# A nanobody against a GCN5 N-acetyltransferase

An arginine on a loop of the GCN5 N-acetyltransferase from Methylobacterium oxalidis was the most distinctive residue of this site, approached by all three CDRs of the starting nanobody. Nothing was tested at the bench, so every structure and every effect on binding is a computed prediction.

Target sequence: MSTRSTTSIRRARETDAPALSAVFDAAWREAYRGIIPGIALERLISQRDGRWWRGALRRGRPIAVVETPAGVVGYAAYGRARSGALKAEGEIDELYLAPEYQGLGLGRRLFRAVRNDLGDHGLPRVGVWSLEENERAATFYEGLGGIAGPRTLDRIAGVRLAKVGYLFR

Starting nanobody: QVQLQESGGGLVQAGGSLRLSCAASGTDGDFSRMGWYRQAPGKERELVAGIYSSGSTNYADSVKSRFTISRDNAKNTVYLQMNSLKPEDTAVYYCAASNFGISGDDYWGQGTQVTVSS

Computed backbone of the complex, before any changes:
């Protein structure tokens, strides 16, 4: 049988915790460098160690992963909306890919899979918060048909930063 | 190291009230969001109430008008006032907090049991 590269999207398992930690570390350093002060950013990253990721998986809020032959290279955390300002039933809390796997359409595939899962559970309208200064995220969500809605200032990592809610019907 | 400690749980008769508290230690209290979740046996953990640093709040439909979330930033404490309690409110209640309020909660407490008897 010939070997082919395959990519799949599945629910995370507890054994994914090390890979999730690695994706999170790399993706956050890339995404928030220059937006969040470096000391604060490293503190945020370090508090989500392997024990933290195992706990997150046990708590049961859904996490989907992008799995390749090289391993898990992306994830999304999602569930019922936690913010009334989004005016949506579902919310994507986190959606990240390892930097070298960005720009390959994997983020769109992950987003669609999450939207399908949320819809299957009666949560068809979805909201996502993103920092206003995160231009790559804005391009990504707008390209998926997201409509920029609520905009507010919030205390994030000890500083006041603007966030934008993207709404998906 | 940040720790969240819930208190105020217990046994109460239907129609009664309880006030849950969650004190944070090991931090200066700069949370973007604090909130309460609950989990009944055999059920998924669900959001009960959340409060952002802006003062914005969110409530589950099942507790709206009966429960009130508030925070005291000087004490690094979040409260959940629970009135008109019903047997359906029986669950373990968990405090949660996030330093990065556009993403999932970073810290969780051990939980406190609330039991509402008829």
């Amino acid at each position: 049988m010939s070997t082919r590269s395959t990519t799949s999207i599945r629910r995370a398992r507890e054994t994914d915790a090390p890979a999730l930690s690695a994706v999170f570390d790399a993706a956050w350093r890339e995404a928030y460098r220059g937006i969040i002060p470096g000391i604060a950013l490293e503190r945020l990253i370090s508090q989500r160690d392997g024990r933290w990721w195992r706990g997150a998986l046990r708590r049961g809020r859904p996490i989907a992963v992008v799995e390749t032959p090289a391993g898990v290279v992306g994830y999304a955390a999602y569930g019922r909306a936690r913010s009334g300002a989004l005016k949506a039933e579902g919310e994507i809390d986190e959606l990240y890919l390892a930097p070298e796997y960005q720009g390959l359409g994997l983020g769109r595939r992950l987003f669609r899979a999450v939207r399908n899962d949320l819809g299957d559970h009666g949560l068809p309208r979805v909201g996502v918060w993103s920092l206003e200064e995160n231009e790559r995220a804005a391009t990504f969500y707008e390209g998926l048909g997201g409509i920029a809605g609520p905009r507010t200032l919030d205390r994030i990592a000890g500083v006041r930063l603007a966030k934008v809610g993207y709404l998906f019907r | 190291q940040v720790q969240l400690q819930e208190s105020g749980g217990g046994l109460v008769q239907a129609g009664g009230s309880l006030r849950l508290s969650c004190a944070a230690s090991g931090t200066d209290g700069d949370f973007s969001r604090m909130g309460w979740y609950r989990q009944a046996p055999g059920k998924e953990r669900e959001l009960v109430a959340g409060i952002y640093s802006s003062g914005s709040t969110n409530y589950a439909d099942s507790v709206k008008s009966r429960f009130t979330i508030s925070r005291d930033n000087a004490k690094n404490t979040v409260y959940l006032q629970m009135n008109s309690l019903k047997p359906e409110d029986t669950a373990v209640y968990y405090c949660a907090a996030s330093n990065f309020g556009i993403s999932g909660d970073d810290y969780w407490g051990q939980g406190t049991q609330v039991t509402v008897s008829s």

Numbering is sequential along each chain, with no antibody scheme. The arginine was target R82. Nearby, the binder's CDR3 lay against a largely hydrophobic surface including target W28, Y32, W129 and L131. Each design was compared with the template, the best design up to that point.

## N58→R

N58→R was predicted to bind far worse. In CDR2, N58 had rested on target R82 and S83 and hydrogen-bonded to the G84 backbone. The mutant could not be placed reliably, perhaps because a longer, positive side chain fitted poorly beside R82.

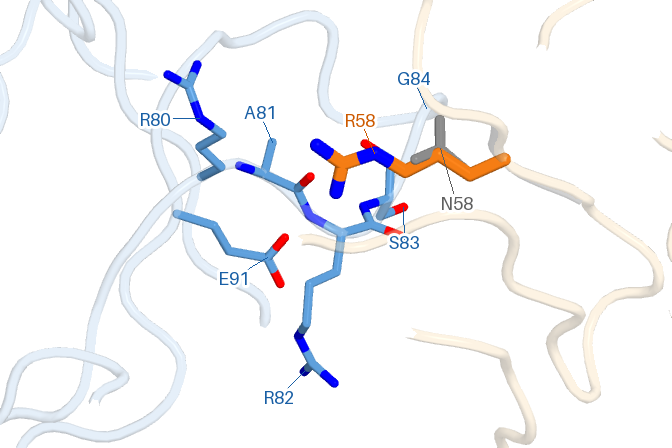
N58→R laid onto the template's pose near target R82, S83 and G84, with the old side chain gray, the new one orange and target residues blue. Each close-up shows one of several predicted models, with close polar atoms joined by dashes; the description keeps to bonds found in a majority of the models.

## S54→P/N99→F/I102→Y

S54→P/N99→F/I102→Y gave a large predicted loss. S54 in CDR2 had only grazed target D154. In CDR3, N99 had paired backbones with target A157, and I102 had nestled against W129, S130, L131 and K163. Tyrosine may have been too bulky there, but no dependable complex emerged to show it.

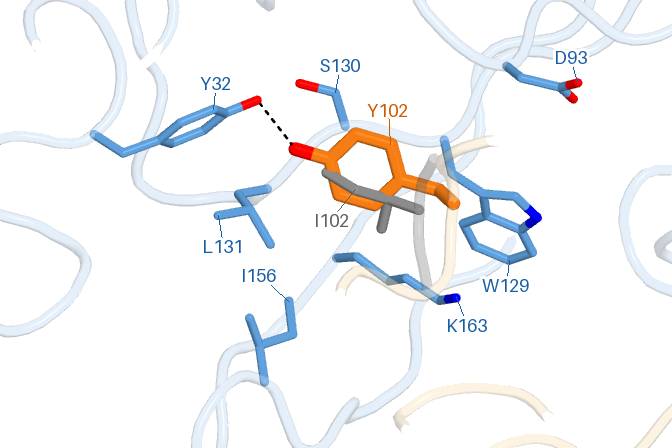
I102→Y with target Y32, W129, L131 and K163.

## Y52→Q/N99→S/I102→L

With Y52→Q/N99→S/I102→L, predicted binding was sharply reduced. Q52 in CDR2 gave up the tyrosine's packing on target S83, and S99 lost the backbone bond to A157. L102 kept target W129, S130 and L131 but let go of K163. Several small losses may have added up.

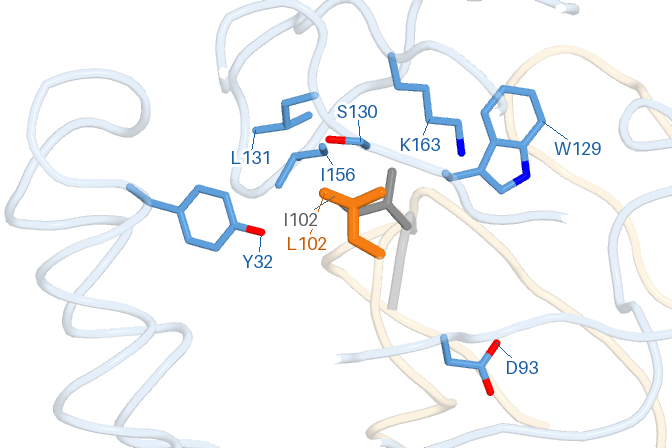
I102→L with target W129, S130, L131 and K163.

## F100→L/I102→S/D106→T

F100→L/I102→S/D106→T was predicted to impair binding severely. F100 had touched target W28, Y32, I36, L44, L131 and I156, while D106 had formed a salt bridge with R48. Shrinking two hydrophobic CDR3 residues and removing that charge left the docking uncertain, with no single mutation identifiable as the cause.

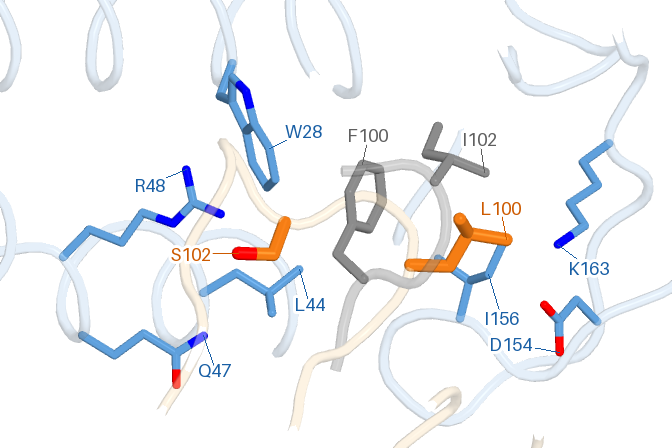
F100→L/I102→S laid onto the template's pose near target W28, L44, I156 and K163.

## Y52→L/F100→I/S103→Y

A large predicted loss followed Y52→L/F100→I/S103→Y. L52 still lay against target S83, but I100 traded the phenylalanine's broad contacts for just D154 and I156. In CDR3, Y103 leaned on target W28, R48 and E94 and lost the serine's backbone bond to R82. The added bulk may have displaced the loop.

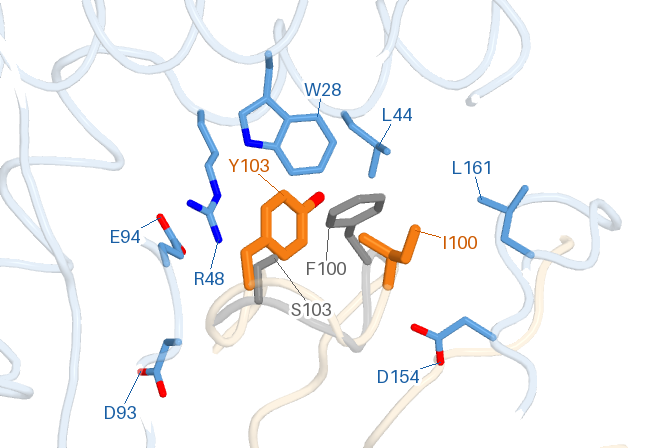
F100→I/S103→Y with target W28, R48, E94 and D154.

## G101→M

G101→M was predicted to bind much worse. The glycine, between the binder's F100 and I102, had only brushed target R82 and I156, yet methionine left no trustworthy pose. CDR3 probably needed glycine's small size or backbone freedom.

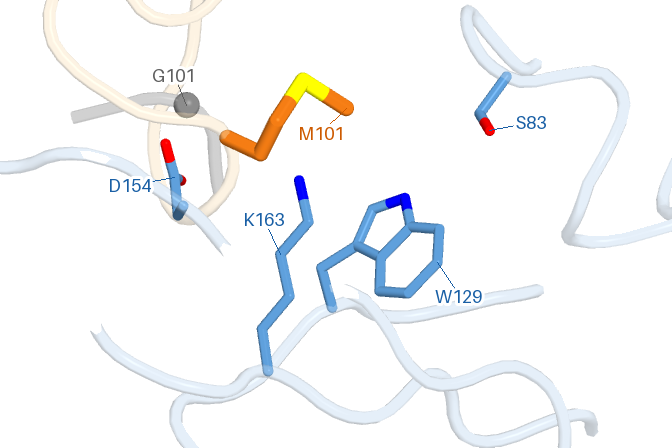
G101→M with target S83, W129, D154 and K163.

## R33→N

Predicted binding fell steeply with R33→N. In CDR1, R33 had hydrogen-bonded to the backbone of target R82 despite their like charges. Asparagine removed the repulsion but hardly reached R82, and binder N99 lost its bond to target A157. Charge relief apparently could not make up for lost contact.

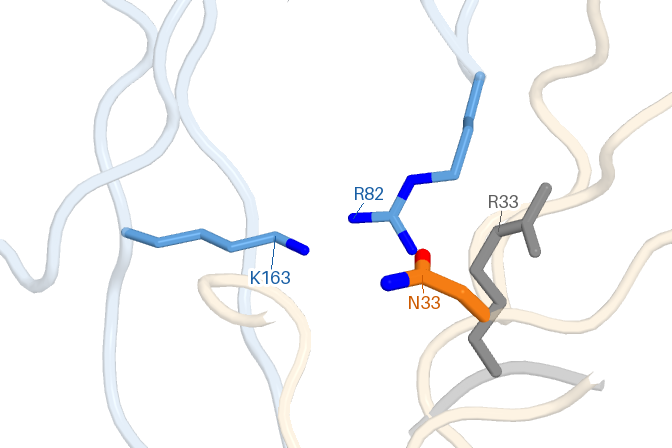
R33→N with target R82 and K163.

## S32→A/S54→K/N58→L

S32→A/S54→K/N58→L brought a large predicted loss. It removed the side chains that had hydrogen-bonded from binder S32 to the target R155 backbone and from N58 to the G84 backbone, and added a positive charge facing an arginine-rich site. Any of these could have mattered, as the complex was too uncertain to interpret.

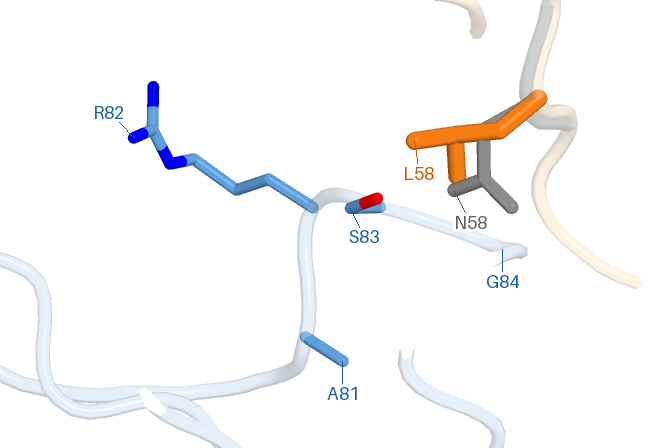
N58→L laid onto the template's pose near target A81, R82, S83 and G84.

## Y52→D/F100→L/D105→A

Y52→D/F100→L/D105→A was predicted to bind better and became the template. D52 added a hydrogen bond to target S83 while still packing there, L100 settled on D154, I156 and L161, and A105 surrendered the salt bridge to R82.

The pose shifted. Binder S32 now hydrogen-bonded to target D154 and K163, and R33 paired with E91, while S32 and S53 lost their earlier bonds. Binder I102 now reached target W28 and Y32, which F100 had covered. The gain may have come from this reseating and cannot be assigned to one mutation.

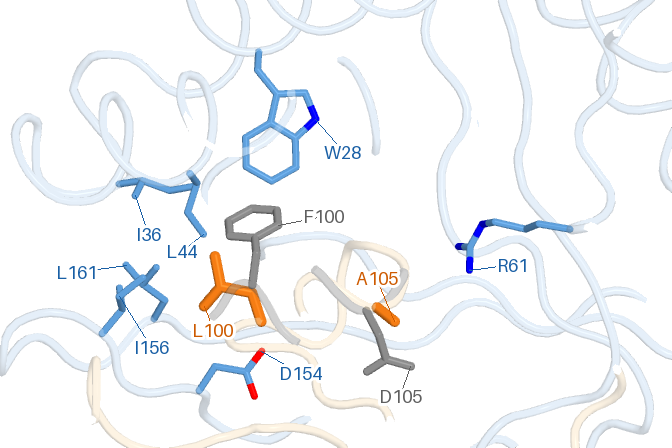
F100→L/D105→A with target W28, D154, I156 and L161.

## D30→R/G50→L/S56→T

D30→R/G50→L/S56→T was predicted to bind far worse than the new template. In CDR1, D30 had made a salt bridge with target R155, which an arginine would repel. In CDR2, G50 had skimmed target R82 and S56 had bonded to the G84 and A85 backbone. Crowding there was also plausible, though no convincing pose was found.

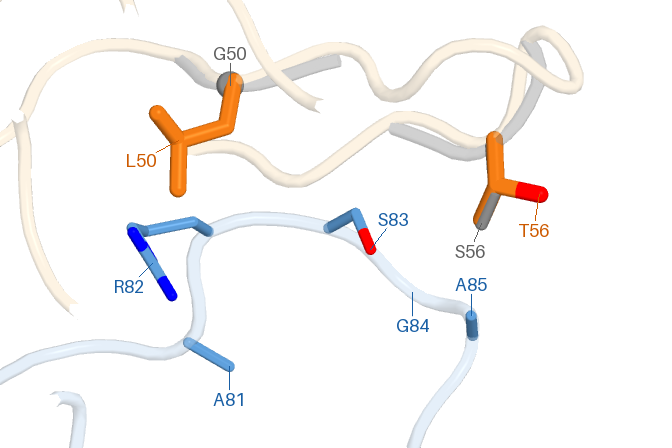
G50→L/S56→T laid onto the template's pose near target R82, G84 and A85.

## D30→N/S56→T/Y107→L

Predicted binding was greatly reduced by D30→N/S56→T/Y107→L, and the placement was again unreliable. N30 lacked the charge to pair with target R155, and L107 in CDR3 lacked the hydroxyl and ring that had engaged Q47. Threonine at 56 had now appeared in two losing designs, but never alone.

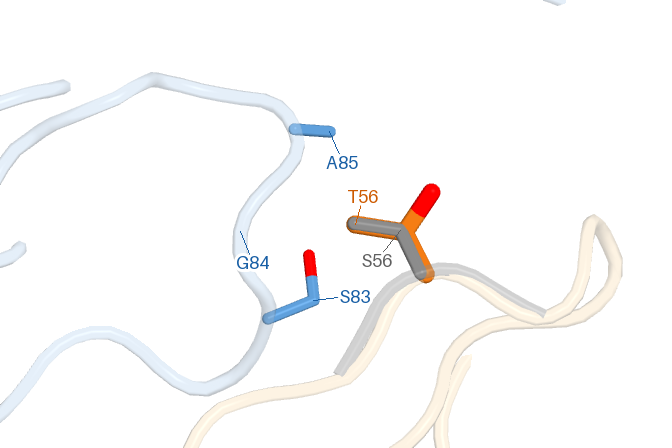
S56→T laid onto the template's pose near target S83, G84 and A85.

## I102→E

I102→E was predicted to impair binding heavily. Isoleucine had packed against target W28, Y32, W129, S130 and L131, whereas glutamate kept only W129. Binder S32 also lost its bonds to target D154 and K163. A carboxylate is costly to bury among nonpolar side chains, which probably explains the result.

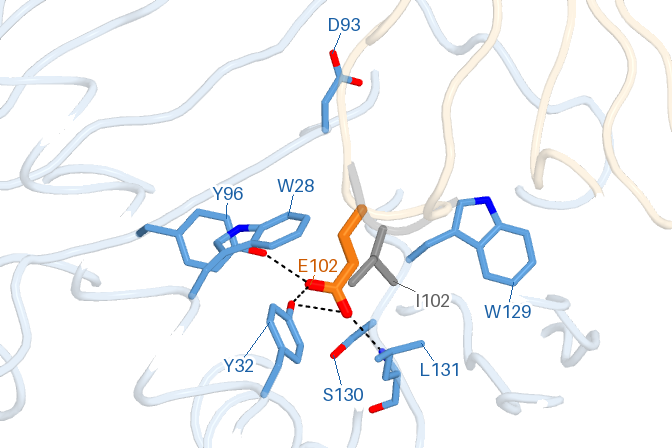
I102→E with target W28, Y32, W129 and L131.

## D30→G

D30→G gave a predicted loss. The salt bridge with target R155 disappeared, and glycine made no lasting contact in its place. Together with the arginine and asparagine designs, this suggested that an acid suited the position.

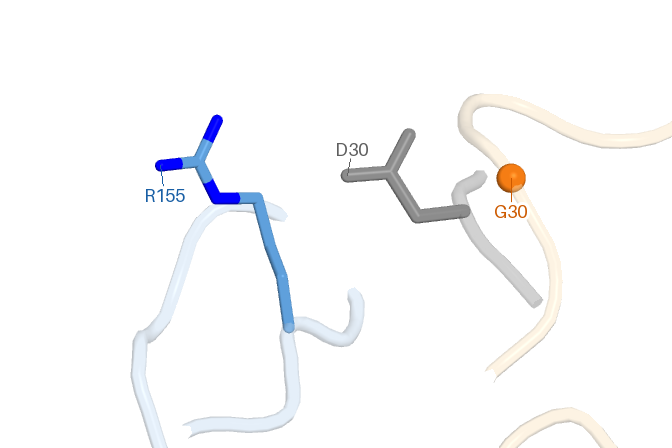
D30→G with target R155.

## G101→V/I102→M/S103→Y

G101→V/I102→M/S103→Y was predicted to bind much worse. V101 touched target W129 and K163 but lost the glycine's backbone bond to D154. M102 held target W28, Y32 and L131 while releasing W129 and S130. Y103 reached target R48 and the L44 backbone at the expense of R82 and E94. Larger side chains seemed to disturb the loop's fit.

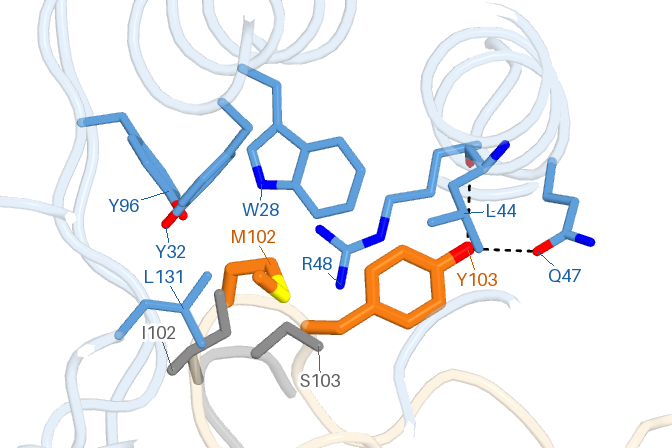
I102→M/S103→Y with target W28, Y32, R48 and L131.

## N99→L/G101→H/S103→N

N99→L/G101→H/S103→N was predicted to bind worse. H101 added packing on target W129 and hydrogen bonds to D154 and K163, but binder S32 lost those same two partners and D30 lost R155. L99 drew back from target L44, and N103 no longer touched E94. Histidine may simply have taken over bonds that CDR1 had been making.

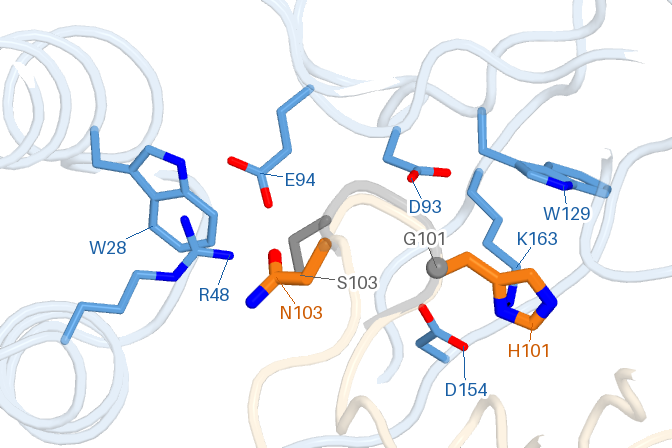
G101→H/S103→N with target E94, W129, D154 and K163.

## R33→Y

R33→Y was predicted to improve binding and was carried forward as the template. The arginine had made a salt bridge with target E91 but sat near the positive R82 and K163. Tyrosine gave up the bridge and kept the packing on R82. It probably removed the repulsion while preserving a contact that the shorter asparagine had barely made in the earlier pose.

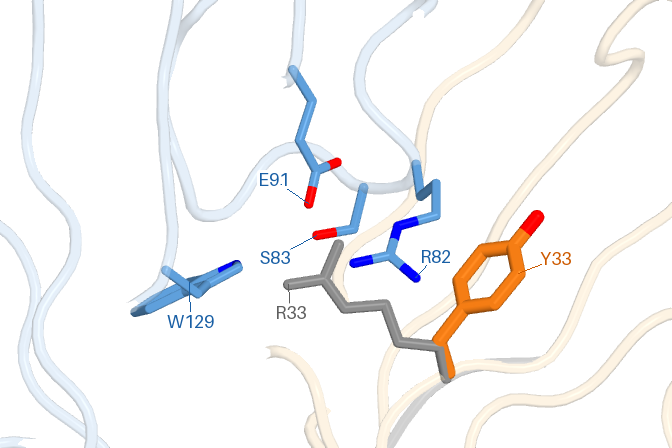
R33→Y with target R82, S83, E91 and W129.

## Y33→W/N58→F/L100→N

With Y33→W/N58→F/L100→N, predicted binding was reduced. W33 stayed on target R82 and bonded to its backbone. F58 spread over target R80, R82 and S83 but lost the asparagine's bond to the A81 backbone. N100 retained only target I156, and binder S32 lost D154 and K163. The extra aromatic surface apparently did not offset these losses.

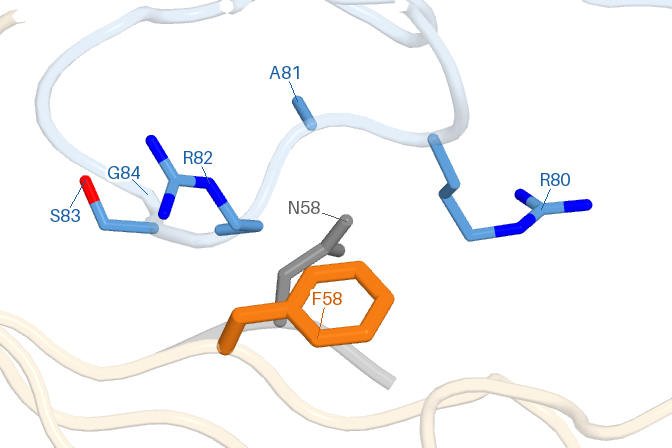
N58→F with target R80, A81, R82 and S83.

## What the target wants from a binder

The best design carried R33→Y/Y52→D/F100→L/D105→A. It had a confidently modelled interface and was predicted to bind far better than the starting nanobody.

Final nanobody: QVQLQESGGGLVQAGGSLRLSCAASGTDGDFSYMGWYRQAPGKERELVAGIDSSGSTNYADSVKSRFTISRDNAKNTVYLQMNSLKPEDTAVYYCAASNLGISGADYWGQGTQVTVSS

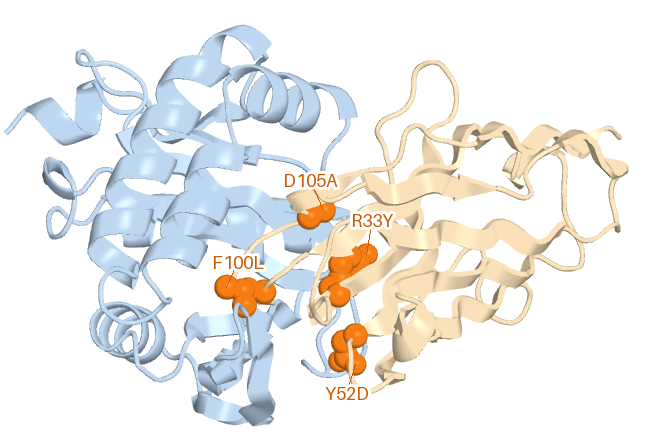
The final complex, with the target pale blue, the binder pale orange and the side chains that differ from the start as orange spheres.

The predictions favored a hydrophobic residue at binder position 102, with isoleucine spanning target W28, Y32, W129 and L131. They favored small neighbors, G101 and S103, whose backbones bonded to target D154 and R82. Leucine at 100 suited target I156 and L161, although it was kept only alongside D52 and A105.

Against target R82, they favored a neutral aromatic residue at binder position 33. Short polar side chains suited the surrounding groups: binder D52, S56 and N58 along the target's A81 to A85 loop, and S32 at target D154 and K163. Binder D106 and Y107 held target R48 and Q47, though neither was tested alone. An acid at 30 was also preferred, with the caveat that its bridge to target R155 was not among the final model's contacts.

The predictions argued against a carboxylate at 102, bulk at 101 or 103, and positive charge beside R82. They also disfavored designs that gained local contacts while breaking hydrogen bonds elsewhere, especially those made by binder S32 in the final pose.